Scientist: What surface does this minibinder cover on its target, a DUF3303 domain-containing protein from Paraburkholderia?

Colleague: Its third and fourth helices lie across a target helix, neighbouring strands and loops. The structures are computed, and each change in binding reflects how a prediction model rates the interface, with nothing measured.

Scientist: The target sequence is: MSAAHRIHDAPHTISDDGSAPRAGIANSDWRRAMKFIVQWNGLPTAEHSVIERFMKTGGNTPDGVKLLGRWHAIGGLHGFAVVEAEDTRGISALALEWGDLLTMSIFPAMTDEDLGAALGKHLAARSK

The starting binder, our first reference, is: GYQDVLASFLAEFADEGDPQVQFALAELKAAIAEGDDPDILIKHSKLLSIIMQQNDASDPDFRKAVRDLEDALVDYLDEEFS

The predicted pose of the binder on its target:
């Protein structure tokens, strides 16, 4: 993983709300922190092994992958997490780590705020 | 470089006749041609997610190939920023 410098200096420090990365992650970089949905499904036959591994490992994410939220569907081995990372190395490592027990899918994602900004830019471009 | 590593990866692990693979690959190539580094990462992740569904995540050859591909992408994107 490239060790792109994170902006530690605080000219634009946003208070850390604990669930979202601070706006100071990596500046001037081509690698803005991006959000991803990591979704999984598992067969009932894997349930014991999944639970055992999760209890043993805590479901920790690899270095460079910040967990923003994780939801487990009730009644099955289905769920998703929203994570943030500067590249996909940690995310694919996470998917491979669980891939013997779970089918893992990765989707680049945007928030409502990100979507609104993209749509606003699109509409402005059409209007000039 | 990344594109050679990607071509070898797809040749070994992708169903290259799959329209979803072809579409995702075309999108990635377009992002590379435009030099849009965030979009390159996005399109790479979409293509890789498809290929992961087509392979055994426990296969050590596949796991190594994914790691090598990811390292190649990071090196490529680092060269873009220099």
């Amino acid at each position: 993983m490239s060790a792109a410098h994170r902006i530690h200096d605080a000219p634009h420090t946003i208070s850390d709300d604990g669930s979202a990365p601070r706006a100071g992650i990596a500046n001037s970089d081509w690698r803005r922190a991006m959000k991803f949905i990591v979704q999984w499904n598992g067969l009932p036959t894997a349930e014991h092994s999944v639970i055992e591994r999760f209890m043993k490992t805590g479901g920790n994410t690899p270095d460079g992958v910040k967990l923003l939220g994780r939801w487990h569907a009730i009644g099955g081995l289905h769920g998703f997490a929203v994570v943030e990372a500067e590249d996909t190395r940690g995310i694919s490592a996470l998917a491979l780590e669980w891939g013997d027990l779970l089918t893992m899918s990765i989707f680049p994602a945007m928030t409502d705020e990100d979507l609104g900004a993209a749509l606003g830019k699109h509409l402005a471009a059409r209007s000039k | 470089g990344y594109q050679d590593v990607l071509a070898s990866f797809l040749a070994e692990f992708a169903d290259e006749g799959d329209p979803q693979v072809q579409f995702a690959l075309a999108e990635l190539k377009a992002a590379i041609a435009e030099g849009d580094d965030p979009d390159i990462l996005i399109k790479h992740s979409k293509l890789l997610s498809i290929i992961m569904q087509q392979n055994d995540a426990s296969d050590p050859d596949f796991r190594k190939a994914v790691r090598d591909l990811e390292d190649a992408l990071v090196d490529y994107l680092d060269e873009e920023f220099s």

Binder Glu70 hydrogen-bonds to target Thr88 and Ser92 and rests against Arg89. Does Glu70Tyr make the binder less sticky?

Colleague: Yes, it is predicted to be far less sticky, and the variant cannot be placed reliably. A bulky ring probably cannot replace a carboxylate that accepts hydrogen bonds beside a positive charge.

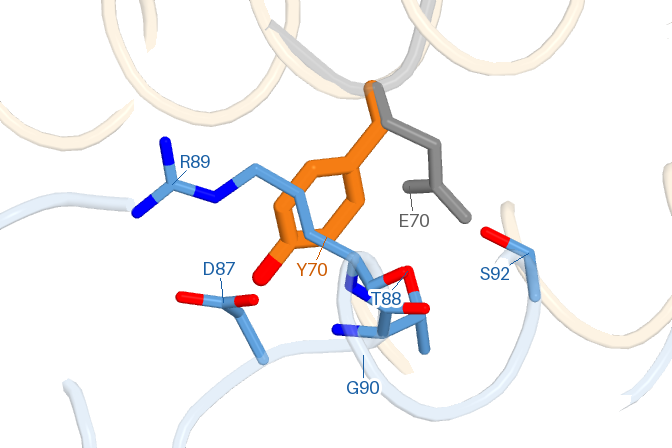
Glu70Tyr is overlaid on the reference pose near target Thr88, Arg89 and Ser92, with the old side chain gray, the new orange and target residues blue. In every panel, a dashed line is a polar contact in that particular model; the text goes by what most predictions agree on, which may be fewer bonds.

Scientist: Binder Leu41 touches target Met34, Asp87 and Thr88. Is Leu41Gln beneficial, detrimental or neutral?

Colleague: Neutral in the prediction, so leucine stays. Glutamine keeps only target Met34, and binder Val74 loses target Asp87, suggesting that the lost contacts contribute little.

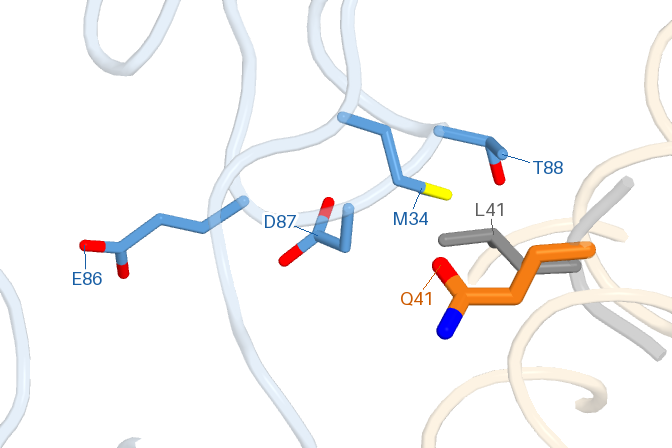
Leu41Gln is shown with target Met34, Asp87 and Thr88.

Scientist: Would you expect Glu70Gln, at the position bonded to target Thr88 and Ser92, to loosen the hold?

Colleague: Yes, the modelled hold loosens greatly, with no dependable pose. Glutamine has nearly glutamate's shape, so the negative charge likely matters.

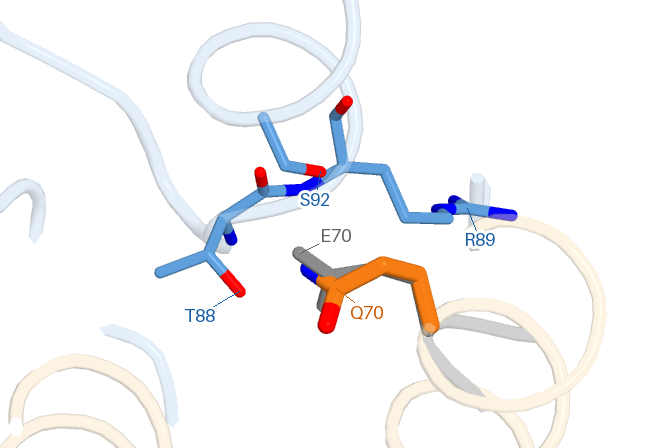
Glu70Gln is overlaid on the reference pose beside target Thr88, Arg89 and Ser92.

Scientist: Binder Pro38, in the third helix, only grazes target Trp30 and Met34. What's the binding outcome of Pro38Gln?

Colleague: A large predicted improvement, making this the reference. Glutamine merely brushes target Met34, so the contacts don't explain the gain.

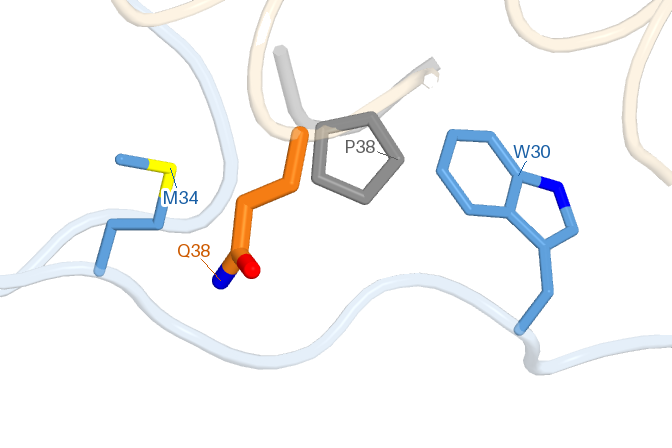
Pro38Gln is shown with target Trp30 and Met34.

Scientist: In this reference, binder Glu70 still bonds to target Thr88 and Ser92. How does Glu70Tyr compare here?

Colleague: It is predicted to bind far worse than the reference, again without a reliable placement. Binder Gln38 apparently cannot compensate for losing the glutamate.

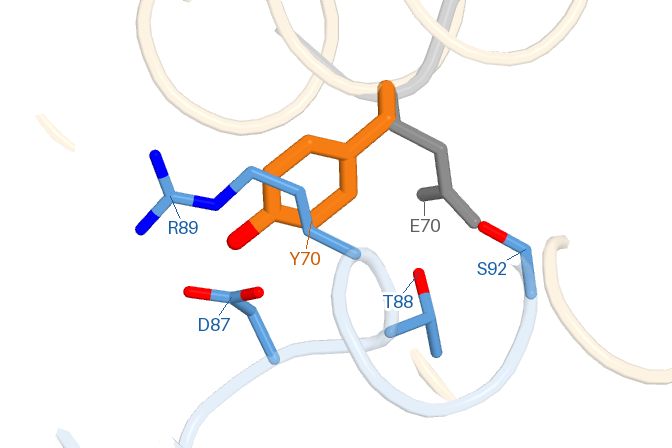
Glu70Tyr is overlaid on the reference pose near target Asp87, Thr88, Arg89 and Ser92.

Scientist: Given binder Gln38's faint contact with target Met34, how does Gln38Met affect recognition?

Colleague: Predicted recognition suffers badly. Methionine skims target Met34 and Met110. Binder Leu41 trades target Asp87 for Pro108, while binder Asp37 and Ile42 lose target Trp30 and Met34, respectively. Since glutamine outperforms both proline and methionine, this position may favor a polar side chain.

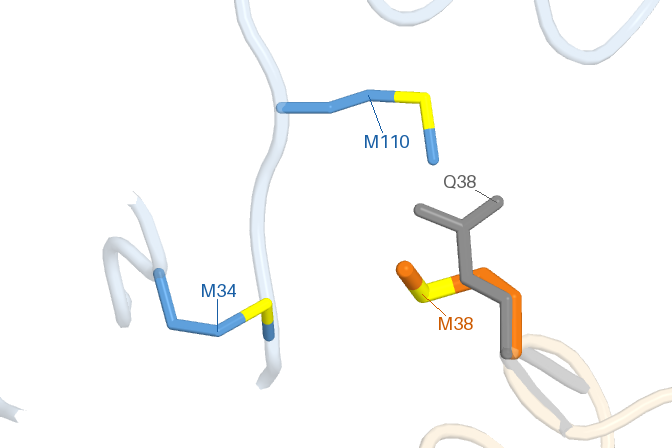
Gln38Met appears near target Met34 and Met110, with the reference binder overlaid on the new pose.

Scientist: Binder Val74 sits against target Asp87 and Arg89. Is the Val74Glu variant less sticky?

Colleague: Yes, much less, as modelled. Glutamate forms a salt bridge with target Arg31 and still touches Arg89, but lies near the negative Asp87. Binder Phe81 also loses target Trp30. Repulsion and lost packing may outweigh the bridge.

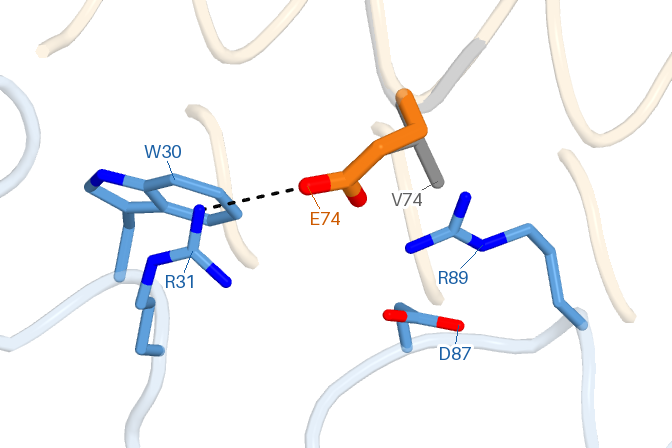
Val74Glu appears among target Arg31, Asp87 and Arg89, with the reference binder overlaid on the new pose.

Scientist: Binder Asp78 forms a salt bridge with target Arg31. Which label fits Asp78Trp: beneficial, detrimental or neutral?

Colleague: Strongly detrimental, by prediction. Tryptophan leans on target Trp30, but the bridge disappears, binder Phe81 loses that same Trp30, and binder Leu41 loses target Asp87. The ring seems a poor exchange for the charge pair.

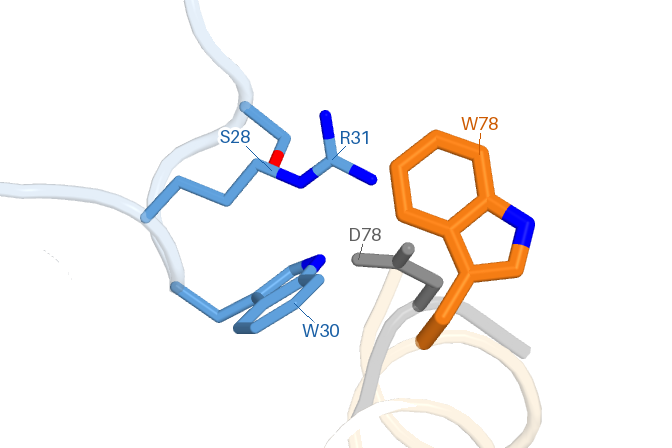
Asp78Trp is shown with target Trp30 and Arg31.

Scientist: Binder Ser45 scarcely reaches target Phe36, Thr88 and Pro108. Would Ser45Ile loosen the hold?

Colleague: No, the computed hold tightens greatly, and this becomes the reference. Isoleucine nestles against target Thr88, Ile91, Ile106 and Pro108, although binder Leu77 loses target Trp30. It probably fills a largely hydrophobic hollow between helix and strand that serine leaves open.

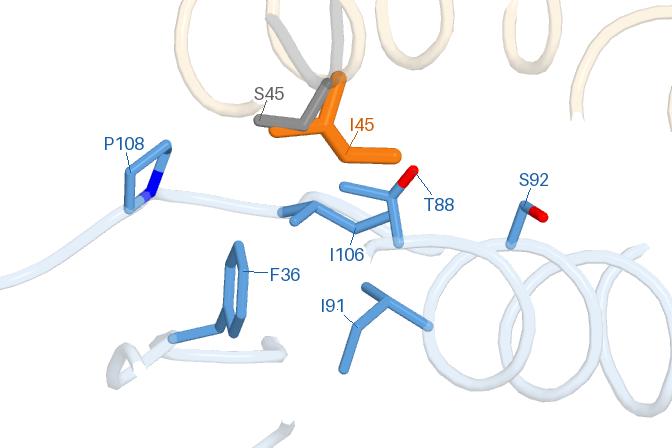
Ser45Ile appears among target Thr88, Ile91, Ile106 and Pro108, with the reference binder overlaid on the new pose.

Scientist: Binder Leu48 has only a glancing contact with target Ser92. What comes of Leu48Tyr?

Colleague: A large reduction in predicted binding, with no trustworthy pose. Losing so faint a contact hardly explains it, but tyrosine may be too bulky for the space.

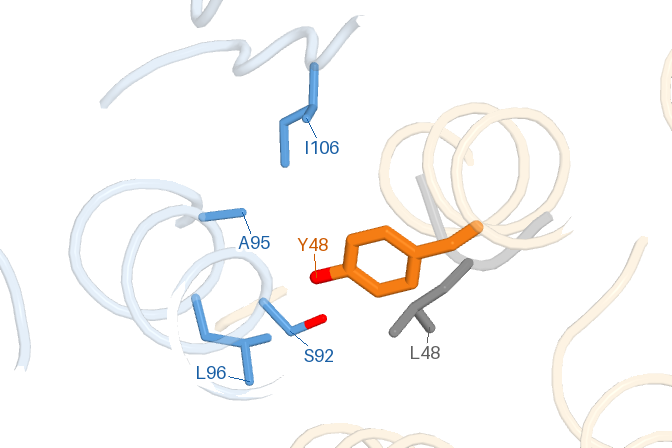
Leu48Tyr is shown with target Ser92, Ala95, Leu96 and Ile106.

Scientist: Ala57, in a binder loop, touches target Leu96 and Gly99. Following Ala57Leu, how does binding compare with the reference?

Colleague: It is predicted to be worse. Leucine keeps both contacts, but binder Gln53 loses its hydrogen bond to target Ser105. The extra bulk may nudge the nearby helix end.

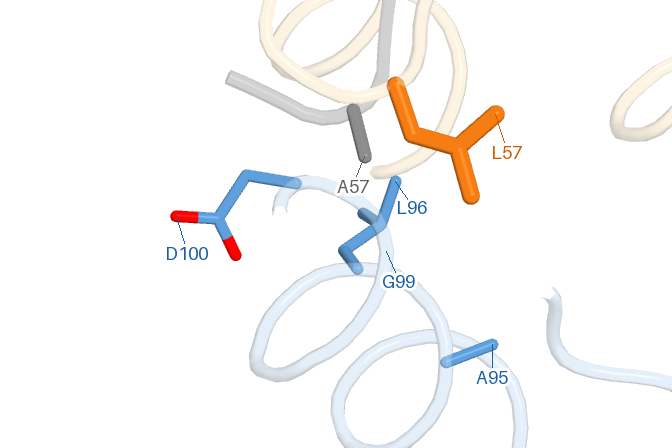
Ala57Leu is shown with target Leu96 and Gly99.

Scientist: Binder Asp37 now has no consistent target contact. Could you help me understand how Asp37Pro affects recognition?

Colleague: Predicted recognition improves, and this becomes the reference. Proline rests on target Trp30, as binder Leu41 and Val74 now do, and binder Gln38 hydrogen-bonds to that tryptophan's backbone. Proline often suits the start of a helix, and its ring may help settle the target loop.

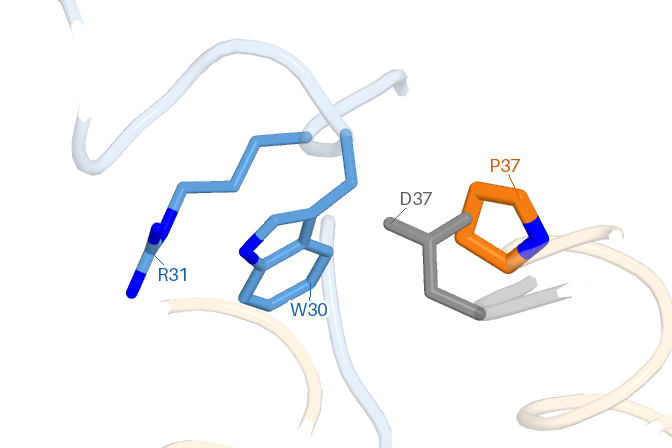
Asp37Pro is shown with target Trp30 and Arg31.

Scientist: Binder Lys46 lies against target Pro108. Does Lys46Ile cost any stickiness?

Colleague: No, it is modelled as about equally sticky, so lysine stays. Isoleucine touches the same proline, suggesting that either side chain's carbons suffice.

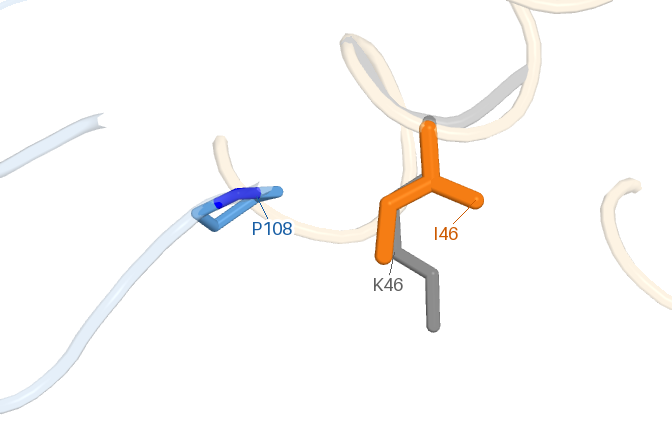
Lys46Ile is shown with target Pro108.

Scientist: Binder His44 touches and hydrogen-bonds to target Thr88. Would you call His44Arg beneficial, detrimental or neutral?

Colleague: Highly detrimental in the prediction. Arginine bonds to both the side chain and backbone of target Thr88, and binder Asp71 gains a salt bridge with target Arg89. But the pose shifts: binder Ile45 loses target Thr88 and Pro108, and binder Leu41 loses target Asp87. The longer side chain probably gains polar contacts at the expense of more valuable packing.

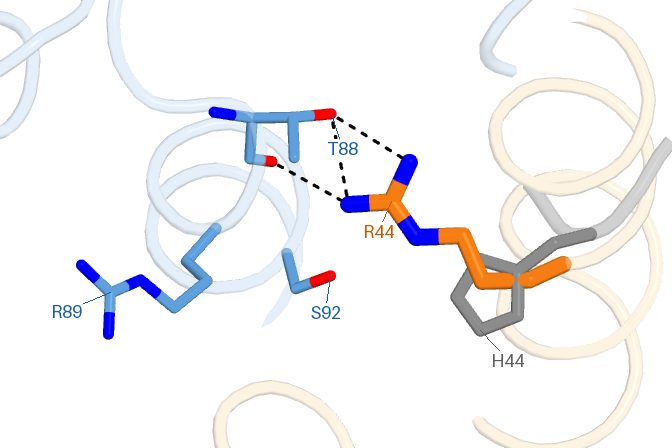
His44Arg is shown with target Thr88, Arg89 and Ser92.

Scientist: Binder Ser49 contacts target Ile106. Would you expect a looser hold with Ser49Asn?

Colleague: No, the predicted hold is essentially unchanged, so serine stays. Asparagine keeps the contact and adds a hydrogen bond to that residue's backbone, while binder Met52 loses target Ser92. The effects may cancel.

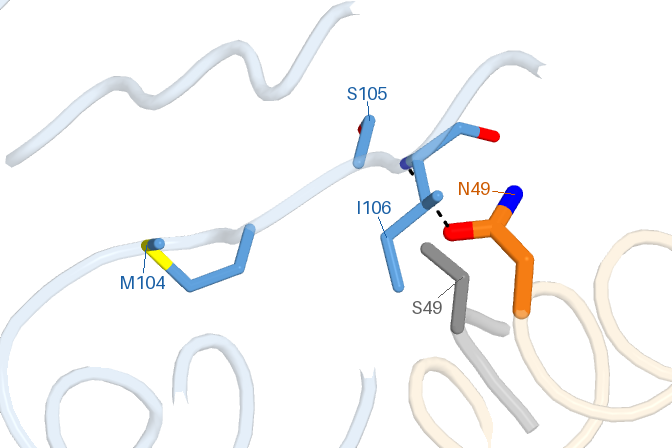
Ser49Asn is shown with target Met104, Ser105 and Ile106.

Scientist: Binder Val74 now touches target Trp30, Asp87 and Arg89. What's the outcome of Val74Trp?

Colleague: A large reduction in computed binding. Tryptophan keeps those partners, reaches target Arg31, and hydrogen-bonds to target Asp87 and Thr88. Contacts also appear elsewhere, but binder Leu41, His44 and Ile45 lose packing against target Asp87, Thr88 and Ile91, respectively. With glutamate also faring poorly, this position seems to need something compact and nonpolar.

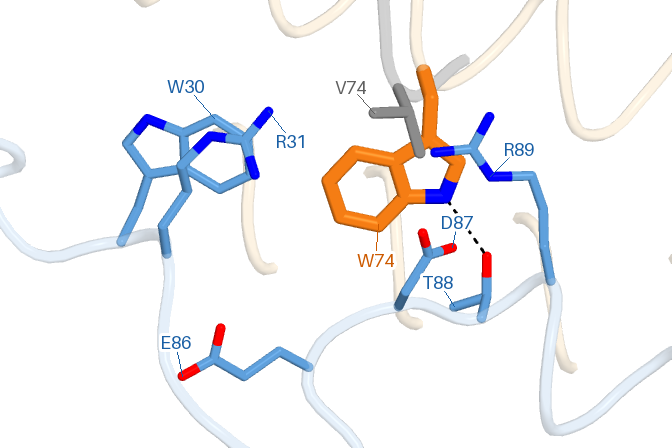
Val74Trp is shown with target Trp30, Arg31, Asp87, Thr88 and Arg89.

Scientist: Which design comes out best overall?

Colleague: The one carrying Pro38Gln, Ser45Ile and Asp37Pro. It is predicted to bind far better than the start, with a confidently modelled interface. Its sequence is: GYQDVLASFLAEFADEGDPQVQFALAELKAAIAEGDPQDILIKHIKLLSIIMQQNDASDPDFRKAVRDLEDALVDYLDEEFS

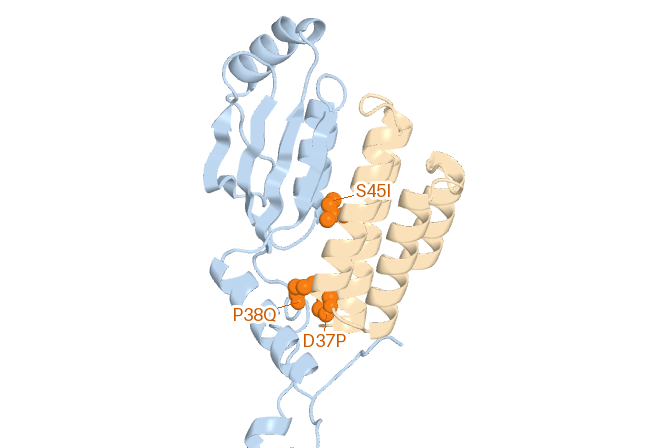
The final complex shows the target in pale blue and the binder in pale orange, with binder Pro37, Gln38 and Ile45 as orange spheres.

Scientist: So what does this target want from a binder?

Colleague: The predictions favor hydrophobic packing flanked by well-placed acids. Binder Ile45 fills the space by target Ile91, Ile106 and Pro108. Binder Glu70 supplies a carboxylate for target Thr88 and Ser92, and binder Asp78 another for target Arg31. Beside target Trp30, they favor proline at binder position 37, glutamine at 38 and a compact valine at 74. Binder Met52, Phe62, Arg63 and Val66 cover target Leu96, and binder Gln53 bonds to the neighbouring strand, though no variant tests these directly.

Binder positions 41, 46 and 49 each tolerate the one alternative tried. The predictions argue against removing the charge at 70, putting methionine at 38, placing an acid beside target Asp87, or adding bulk at binder positions 44, 48, 57, 74 and 78. Extra contacts appear to count for little when they disturb the packing already there.